# Substitutions in a minibinder against an Ole e 1 family protein

The target is a pollen Ole e 1 allergen and extensin family protein from Mesangiospermae.

Target sequence: MESSRSKVLIVLYLTTITSLMVKGVRGWTGEIHGRVICDVCADSSVGPEDHVLEGAEVAVLCITKSGEVLNYQAFTDSMGIYRVAETMPEIDRWDACLARPISSFHEHCTRQGEGNSGLKFRYNHPSGYSHAVRPFVYRPTNVPTYCL

Starting binder: QDIDDIFSDGAPDYMPYLSKKLRKKGKLKKNSVTRISKKEFLKQLKEFKKYRKKNKKKKKKKKR

Co-folded model of the target and the binder:
């Protein structure tokens, strides 16, 4: 038995198997973002009195392709934008998500104007994509008189 | 197909309930993630739906 030839073949075999196993693990990145706004006049149109809501909480609940459930809590920044971002193996990537407004934390603008069941969507985007969710809208309990 | 099974009846109302529980555990008001197996999520959702039904019955009895 030629020991040197056998060792070379074993090393080549092991490096080939290792390379094939690594090729099966491809990284994936995904992002979800959206806005939270206050519709001051409760008219569903964009007006000069409308503004973003900073510090509002949005929950995003995603199912992965591997069957895990990921529940994200996100808060809007000074531009009223929340972001959820992940890096994971592509075989475990997001498959479907539900984005739902939780609280505005603004006493003057707490009434949810859009349905409170949230927004369901499939995640079928390539790595590096950021999915935009349509804005979540809150409205004041008392519409200001200048809106009339 | 699976989106309708997981995001069906009760899931949207469960999300605020879960957020409140996370705050009671002292979670800071900042971005976070919680991992749950599908089996455990469906179990928790079922228990939440029972809790919600009990609270509806209590509110109806008080209004009488």
């Amino acid at each position: 038995m030629e020991s040197s030839r056998s060792k070379v073949l074993i090393v080549l075999y092991l490096t080939t198997i290792t390379s094939l196993m690594v090729k099966g693990v491809r990284g994936w990145t995904g992002e979800i973002h959206g806005r939270v706004i206050c519709d001051v006049c409760a008219d569903s149109s964009v007006g000069p009195e409308d503004h973003v809501l900073e510090g509002a909480e949005v929950a995003v609940l995603c199912i992965t392709k591997s069957g895990e459930v990921l529940n994200y809590q996100a808060f809007t920044d000074s531009m009223g934008i929340y972001r959820v971002a992940e890096t994971m193996p592509e075989i475990d990537r997001w498959d479907a998500c539900l984005a739902r407004p939780i609280s505005s934390f603004h006493e003057h603008c707490t009434r949810q104007g859009e349905g409170n069941s949230g927004l369901k969507f499939r995640y079928n985007h390539p790595s590096g994509y950021s999915h935009a969710v349509r804005p979540f809208v809150y409205r004041p309990t008392n519409v200001p008189t200048y809106c009339l | 197909q699976d989106i309708d099974d997981i995001f069906s009846d009760g899931a949207p109302d469960y999300m605020p309930y879960l957020s409140k529980k996370l705050r009671k555990k002292g979670k800071l008001k900042k971005n976070s993630v919680t991992r749950i197996s599908k089996k455990e999520f469906l179990k928790q959702l079922k228990e939440f739906k029972k809790y919600r039904k009990k609270n509806k019955k209590k509110k109806k009895k008080k209004k009488r």

Nothing here is measured: all structures and outcomes are predictions.

## Round 1: K30E

The binder takes K30E, and predicted binding improves. Both lysine and glutamate at this loop position only graze target Q73 and F75. Elsewhere, binder I6 replaces I3 against target A96, and binder F7 loses its backbone hydrogen bond to target K120. These contacts do not explain the gain. K30E enters the baseline.

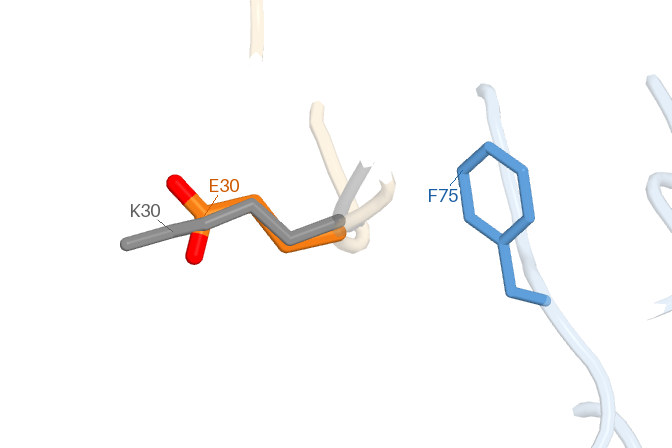
K30E near target F75, with the old side chain gray, the new one orange and the target blue. Only one of the repeated predictions is pictured each time, with dashes for its possible hydrogen bonds; the discussion ignores those that don't recur across predictions.

## Round 2: K38V+F41Y

With K38V+F41Y, modelled binding holds about level. In binder helix 3, V38 keeps the backbone hydrogen bond to target G67 and adds packing against I63, G67 and V69. Binder Y41 meets target L61 and V69 as phenylalanine does. Lost contacts between the binder's N-terminus and target K120, F121 and R122 may offset the added packing. The baseline stays.

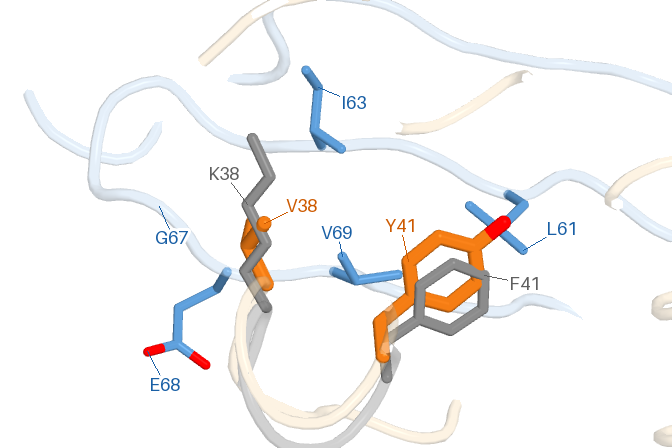
K38V+F41Y beside target L61, I63, G67 and V69.

## Round 3: E30M+N31A+S37D

Carrying E30M+N31A+S37D, the binder is predicted to bind far worse than the baseline. It cannot be placed reliably, so only the old contacts offer clues. Binder N31 rests on target A74 and hydrogen-bonds to the backbone of F75 and R83, which an alanine side chain cannot do. Binder E30 and S37 are peripheral, making N31A a plausible but unisolated cause. All three are dropped.

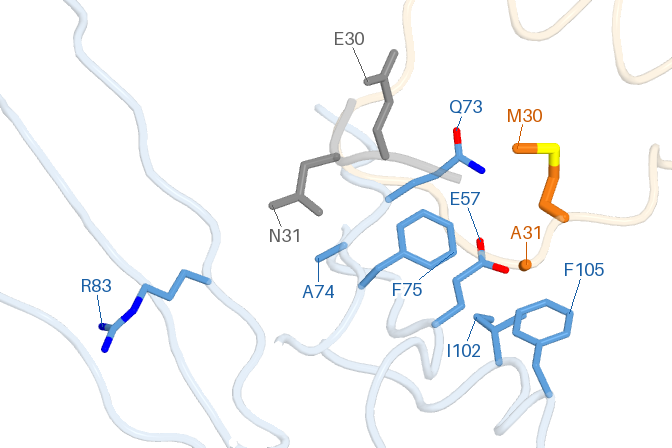
N31A and E30M, overlaid on the earlier pose, near target Q73, A74, F75 and R83.

## Round 4: P12Y

In silico, the P12Y variant's affinity is on par with the baseline. This helix 2 position keeps its backbone hydrogen bond to target R100. Tyrosine gives up target L98, but lies against R100, S117 and G118 and hydrogen-bonds to the N116 backbone. The trade appears even, and proline stays.

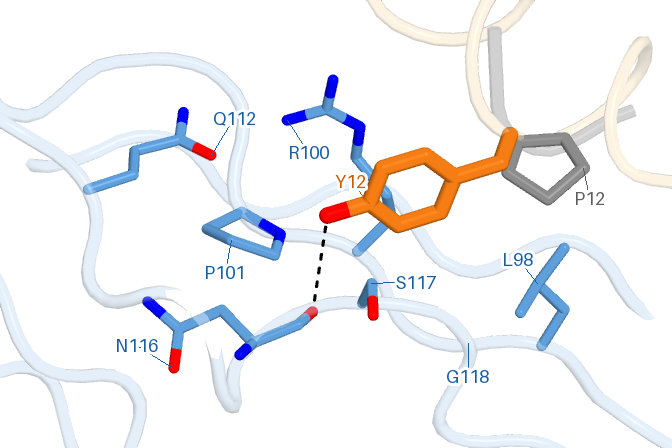
P12Y among target L98, R100, N116, S117 and G118.

## Round 5: P12W+K29V+S37W

In this model, P12W+K29V+S37W leaves the binder far worse at binding. Binder W12 newly reaches target G118 and K120, and binder W37 settles against target G67 and E68. In the binder loop, however, the long K29 side chain lies against target F75 and F105, whereas valine only brushes Q73 and F75. N-terminal contacts also fall away. Lost loop packing may contribute, though the tryptophans could too. None is kept.

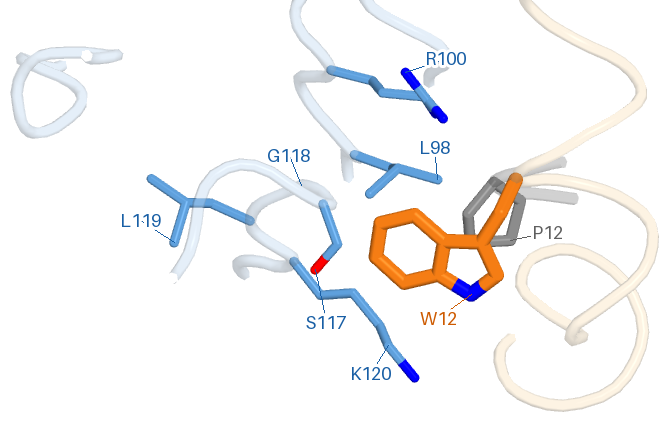
P12W beside target L98, R100, S117, G118 and K120.

## Round 6: E30F

For E30F, predicted affinity is down. The ring makes no more contact with target Q73 and F75 than glutamate does, while neighbouring binder K29 comes away from target F75 and F105. Position 30 may therefore act through the loop's shape. E30 stays.

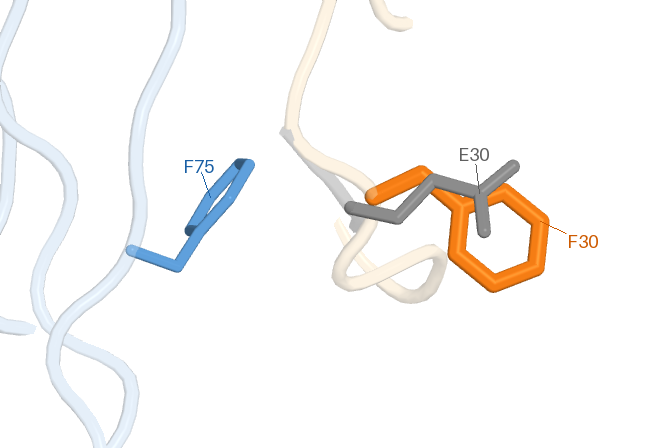
E30F near target F75.

## Round 7: M15S+R35M

The binder is changed by M15S+R35M, and a large predicted impairment follows. No dependable pose emerges. In the baseline, binder M15 covers a mostly hydrophobic patch of target A59, V60, L61, L98 and R100, while binder R35 leans on target L70. Small, polar serine probably cannot cover that patch, although R35M may share the blame. Both are discarded.

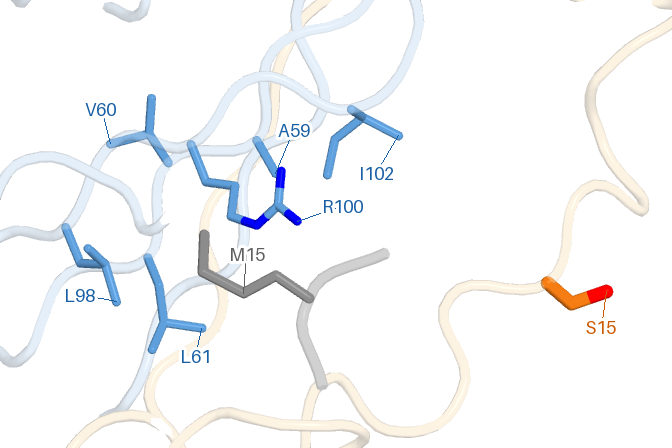
M15S, overlaid on the earlier pose, facing target A59, V60, L61, L98 and R100.

## Round 8: K46E

Under K46E, computed binding holds. Neither side chain at this helix 3 position keeps contact with the target, which fits the indifference to charge reversal. Binder P12 loses contact with target S117 at no evident cost. The baseline is unchanged.

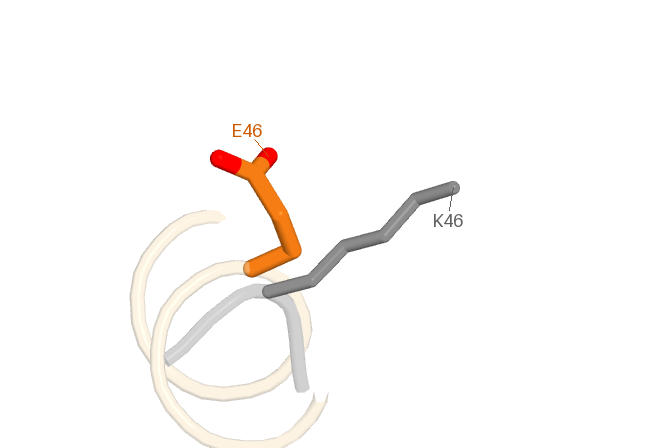
K46E, with no target residue close enough to draw.

## Round 9: P16V+R64Q

Carrying P16V+R64Q, the binder is expected to bind better than the baseline. Binder V16 keeps proline's contact with target R100 but loses I102, and position 64 stays off the interface. Binder F7 regains its backbone hydrogen bond to target K120. Replacing proline restores a backbone NH and may steady helix 2, but the two substitutions are not tested apart. Both join the baseline.

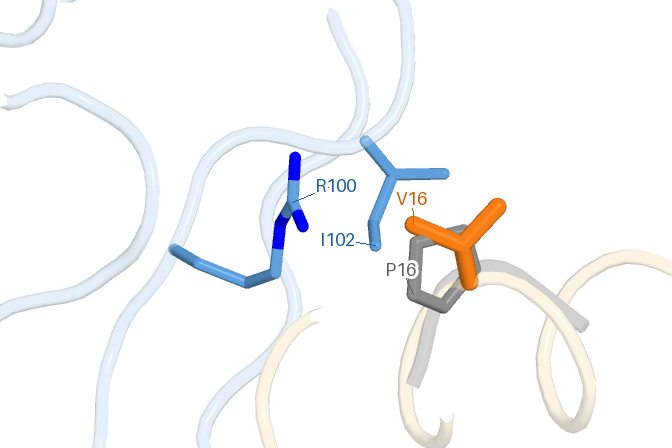
P16V beside target R100 and I102.

## Round 10: I36V+K38V+K56P

In silico, the affinity of I36V+K38V+K56P improves over the baseline. Binder V36 retains backbone pairing with target V69 and now also nestles against it. Binder V38 contacts target G67 as lysine does, and position 56 remains away from the target. Valine suits strands and may fit this edge more snugly, but no single substitution can be credited. All three carry forward.

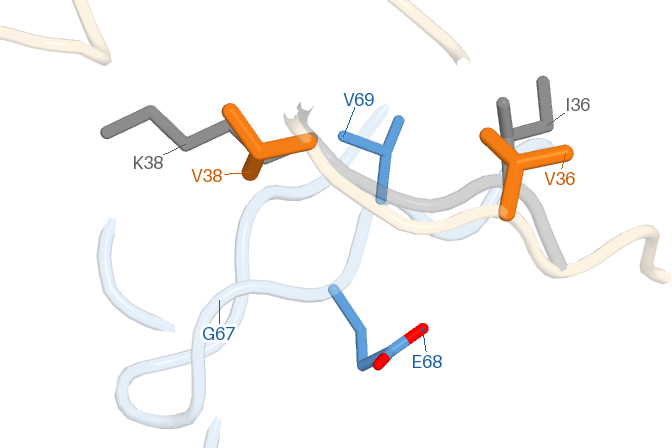
K38V and I36V along target G67, E68 and V69.

## Round 11: A11K+D13Y+S32Y

In this model, A11K+D13Y+S32Y appears to make binding far worse. The variant's placement is too uncertain to read. In the baseline, binder A11 and D13 skim target L98 and R100 respectively, and binder S32 pairs with the backbone of target Q73. Each replacement is larger, so crowding is possible, but its location is unresolved. The baseline stands.

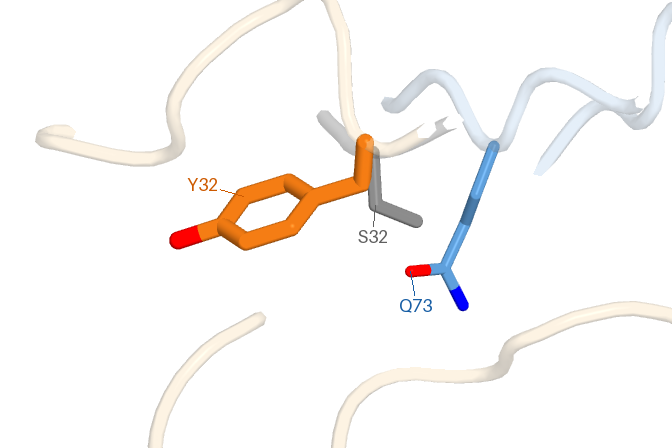
S32Y beside target Q73.

## Round 12: F7M+K29M+V38T

For F7M+K29M+V38T, predicted affinity is flat. Binder M7 loses target L61 but keeps I63, A96, C97, L98 and K120. Binder M29 still lies against target F75 and F105, suggesting that length matters more than charge there. Binder T38 adds a hydrogen bond to the target G67 backbone and contacts with E68 and V69. None is adopted.

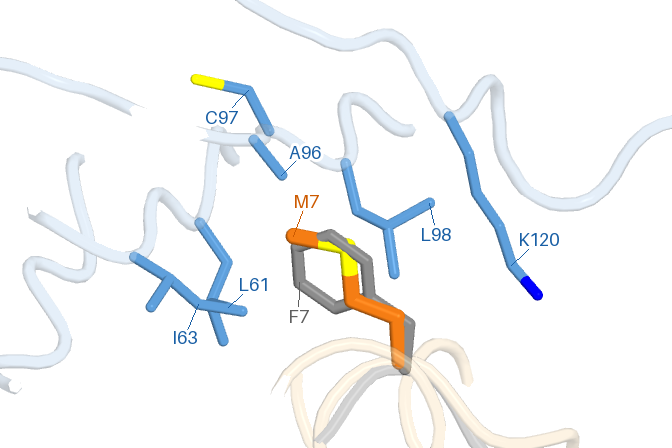
F7M among target L61, I63, A96, C97, L98 and K120.

## Round 13: D2L

The binder takes D2L, with no net effect on predicted binding. Neither aspartate nor leucine engages the target steadily from this end of helix 1, so the added hydrophobic surface apparently goes unused. D2 stays.

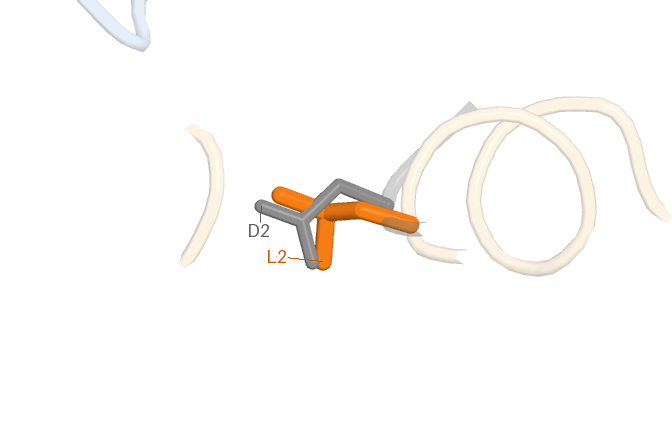
D2L, with no target residue near enough to show.

## Round 14: I6K+V33E+F41Y

With I6K+V33E+F41Y, modelled binding worsens sharply. Binder position 6 leaves target I63, and the lysine forms a salt bridge with target D95 but sits near positive R122. Binder E33 keeps target Y72, loses L70 and approaches negative E86. Binder Y41 retains its contacts, as in round 2. Trading hydrophobic packing for like-charge neighbours is the likely cost, though positions 6 and 33 cannot be separated. The set is dropped.

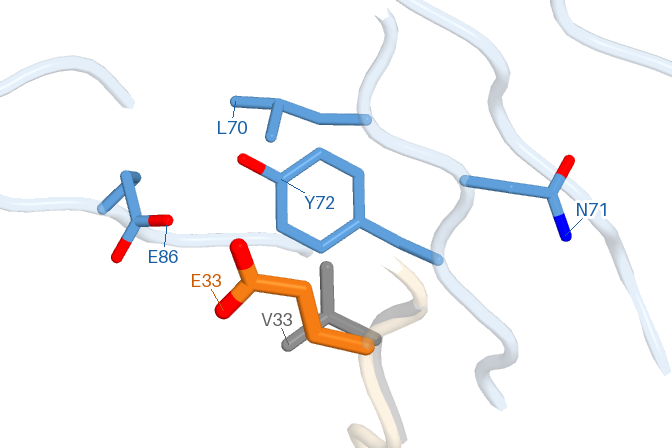
V33E near target L70, Y72 and E86.

## Round 15: I3Y+K29R+V38S

Carrying I3Y+K29R+V38S, the binder is predicted to bind like the baseline. Binder Y3 keeps target A96 and R122 but loses I63. Binder R29, another long side chain, still reaches target F75 and F105. Binder S38 preserves backbone pairing with target G67 and exchanges packing for an extra hydrogen bond. The baseline is retained.

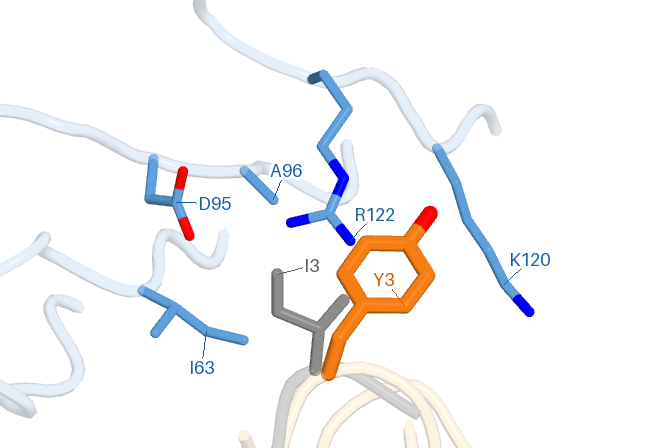
I3Y near target I63, A96 and R122.

## Round 16: P12T+R35V

In silico, the affinity of P12T+R35V declines relative to the baseline. Binder T12 still touches target L98 but loses S117 and the backbone hydrogen bond to R100. Binder V35 keeps arginine's contacts with target E68 and L70, while binder V33 slips off L70. Either site could account for the decline, and neither substitution is kept.

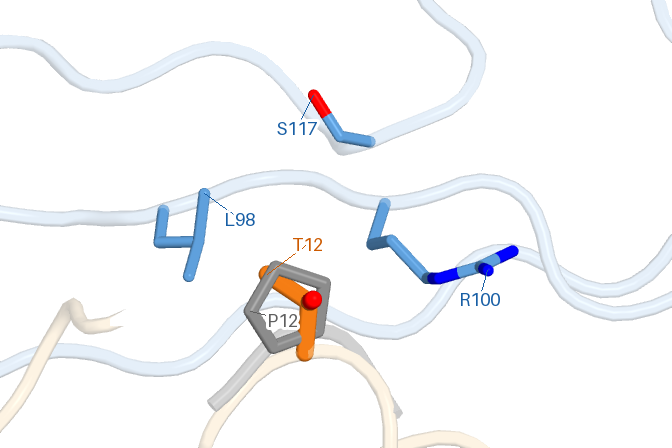
P12T beside target L98, R100 and S117.

## Best design

The round 10 baseline, P16V+K30E+I36V+K38V+K56P+R64Q, is the best overall. It is predicted to bind far better than the start, with a confidently modelled interface.

Final sequence: QDIDDIFSDGAPDYMVYLSKKLRKKGKLKENSVTRVSVKEFLKQLKEFKKYRKKNPKKKKKKKQ

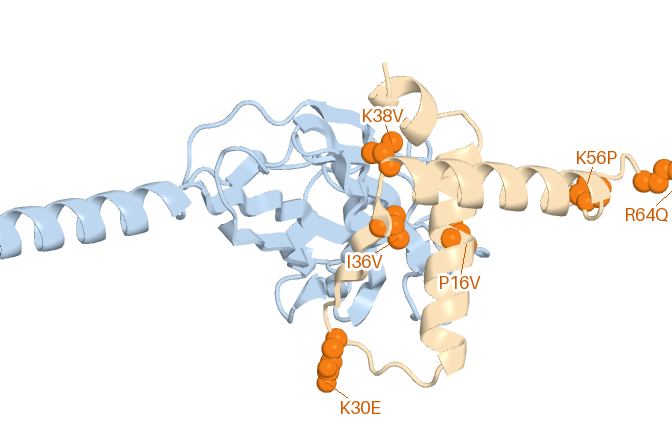
The final complex, with the target pale blue, the binder pale orange and the substituted side chains as orange spheres.

## What this target wants

The predictions favor hydrophobic side chains at binder positions 3, 6, 7, 15 and 41, covering the target surface around L61, I63, V69, A96 and L98. Binder F7 and M15 are central, although methionine appears tolerated at 7. Alongside them, binder positions 32, 34, 36 and 38 pair backbone to backbone with target Q73, N71, V69 and G67. The best design has valines at 33, 36 and 38, with 38 also accepting serine or threonine.

In the binder loop, the models favor a long side chain at 29 against target F75 and F105, glutamate over lysine or phenylalanine at 30, and the hydrogen-bonding N31. In helix 2, the favored design has valine at 16, a backbone hydrogen bond from position 12 to target R100, and a salt bridge from R23 to target E57.

The cautions are inferred from combined substitutions. The predictions argue against shrinking binder M15, K29 or N31, putting charges at 6 and 33 near like charges on the target, and enlarging 11, 13 and 32 together.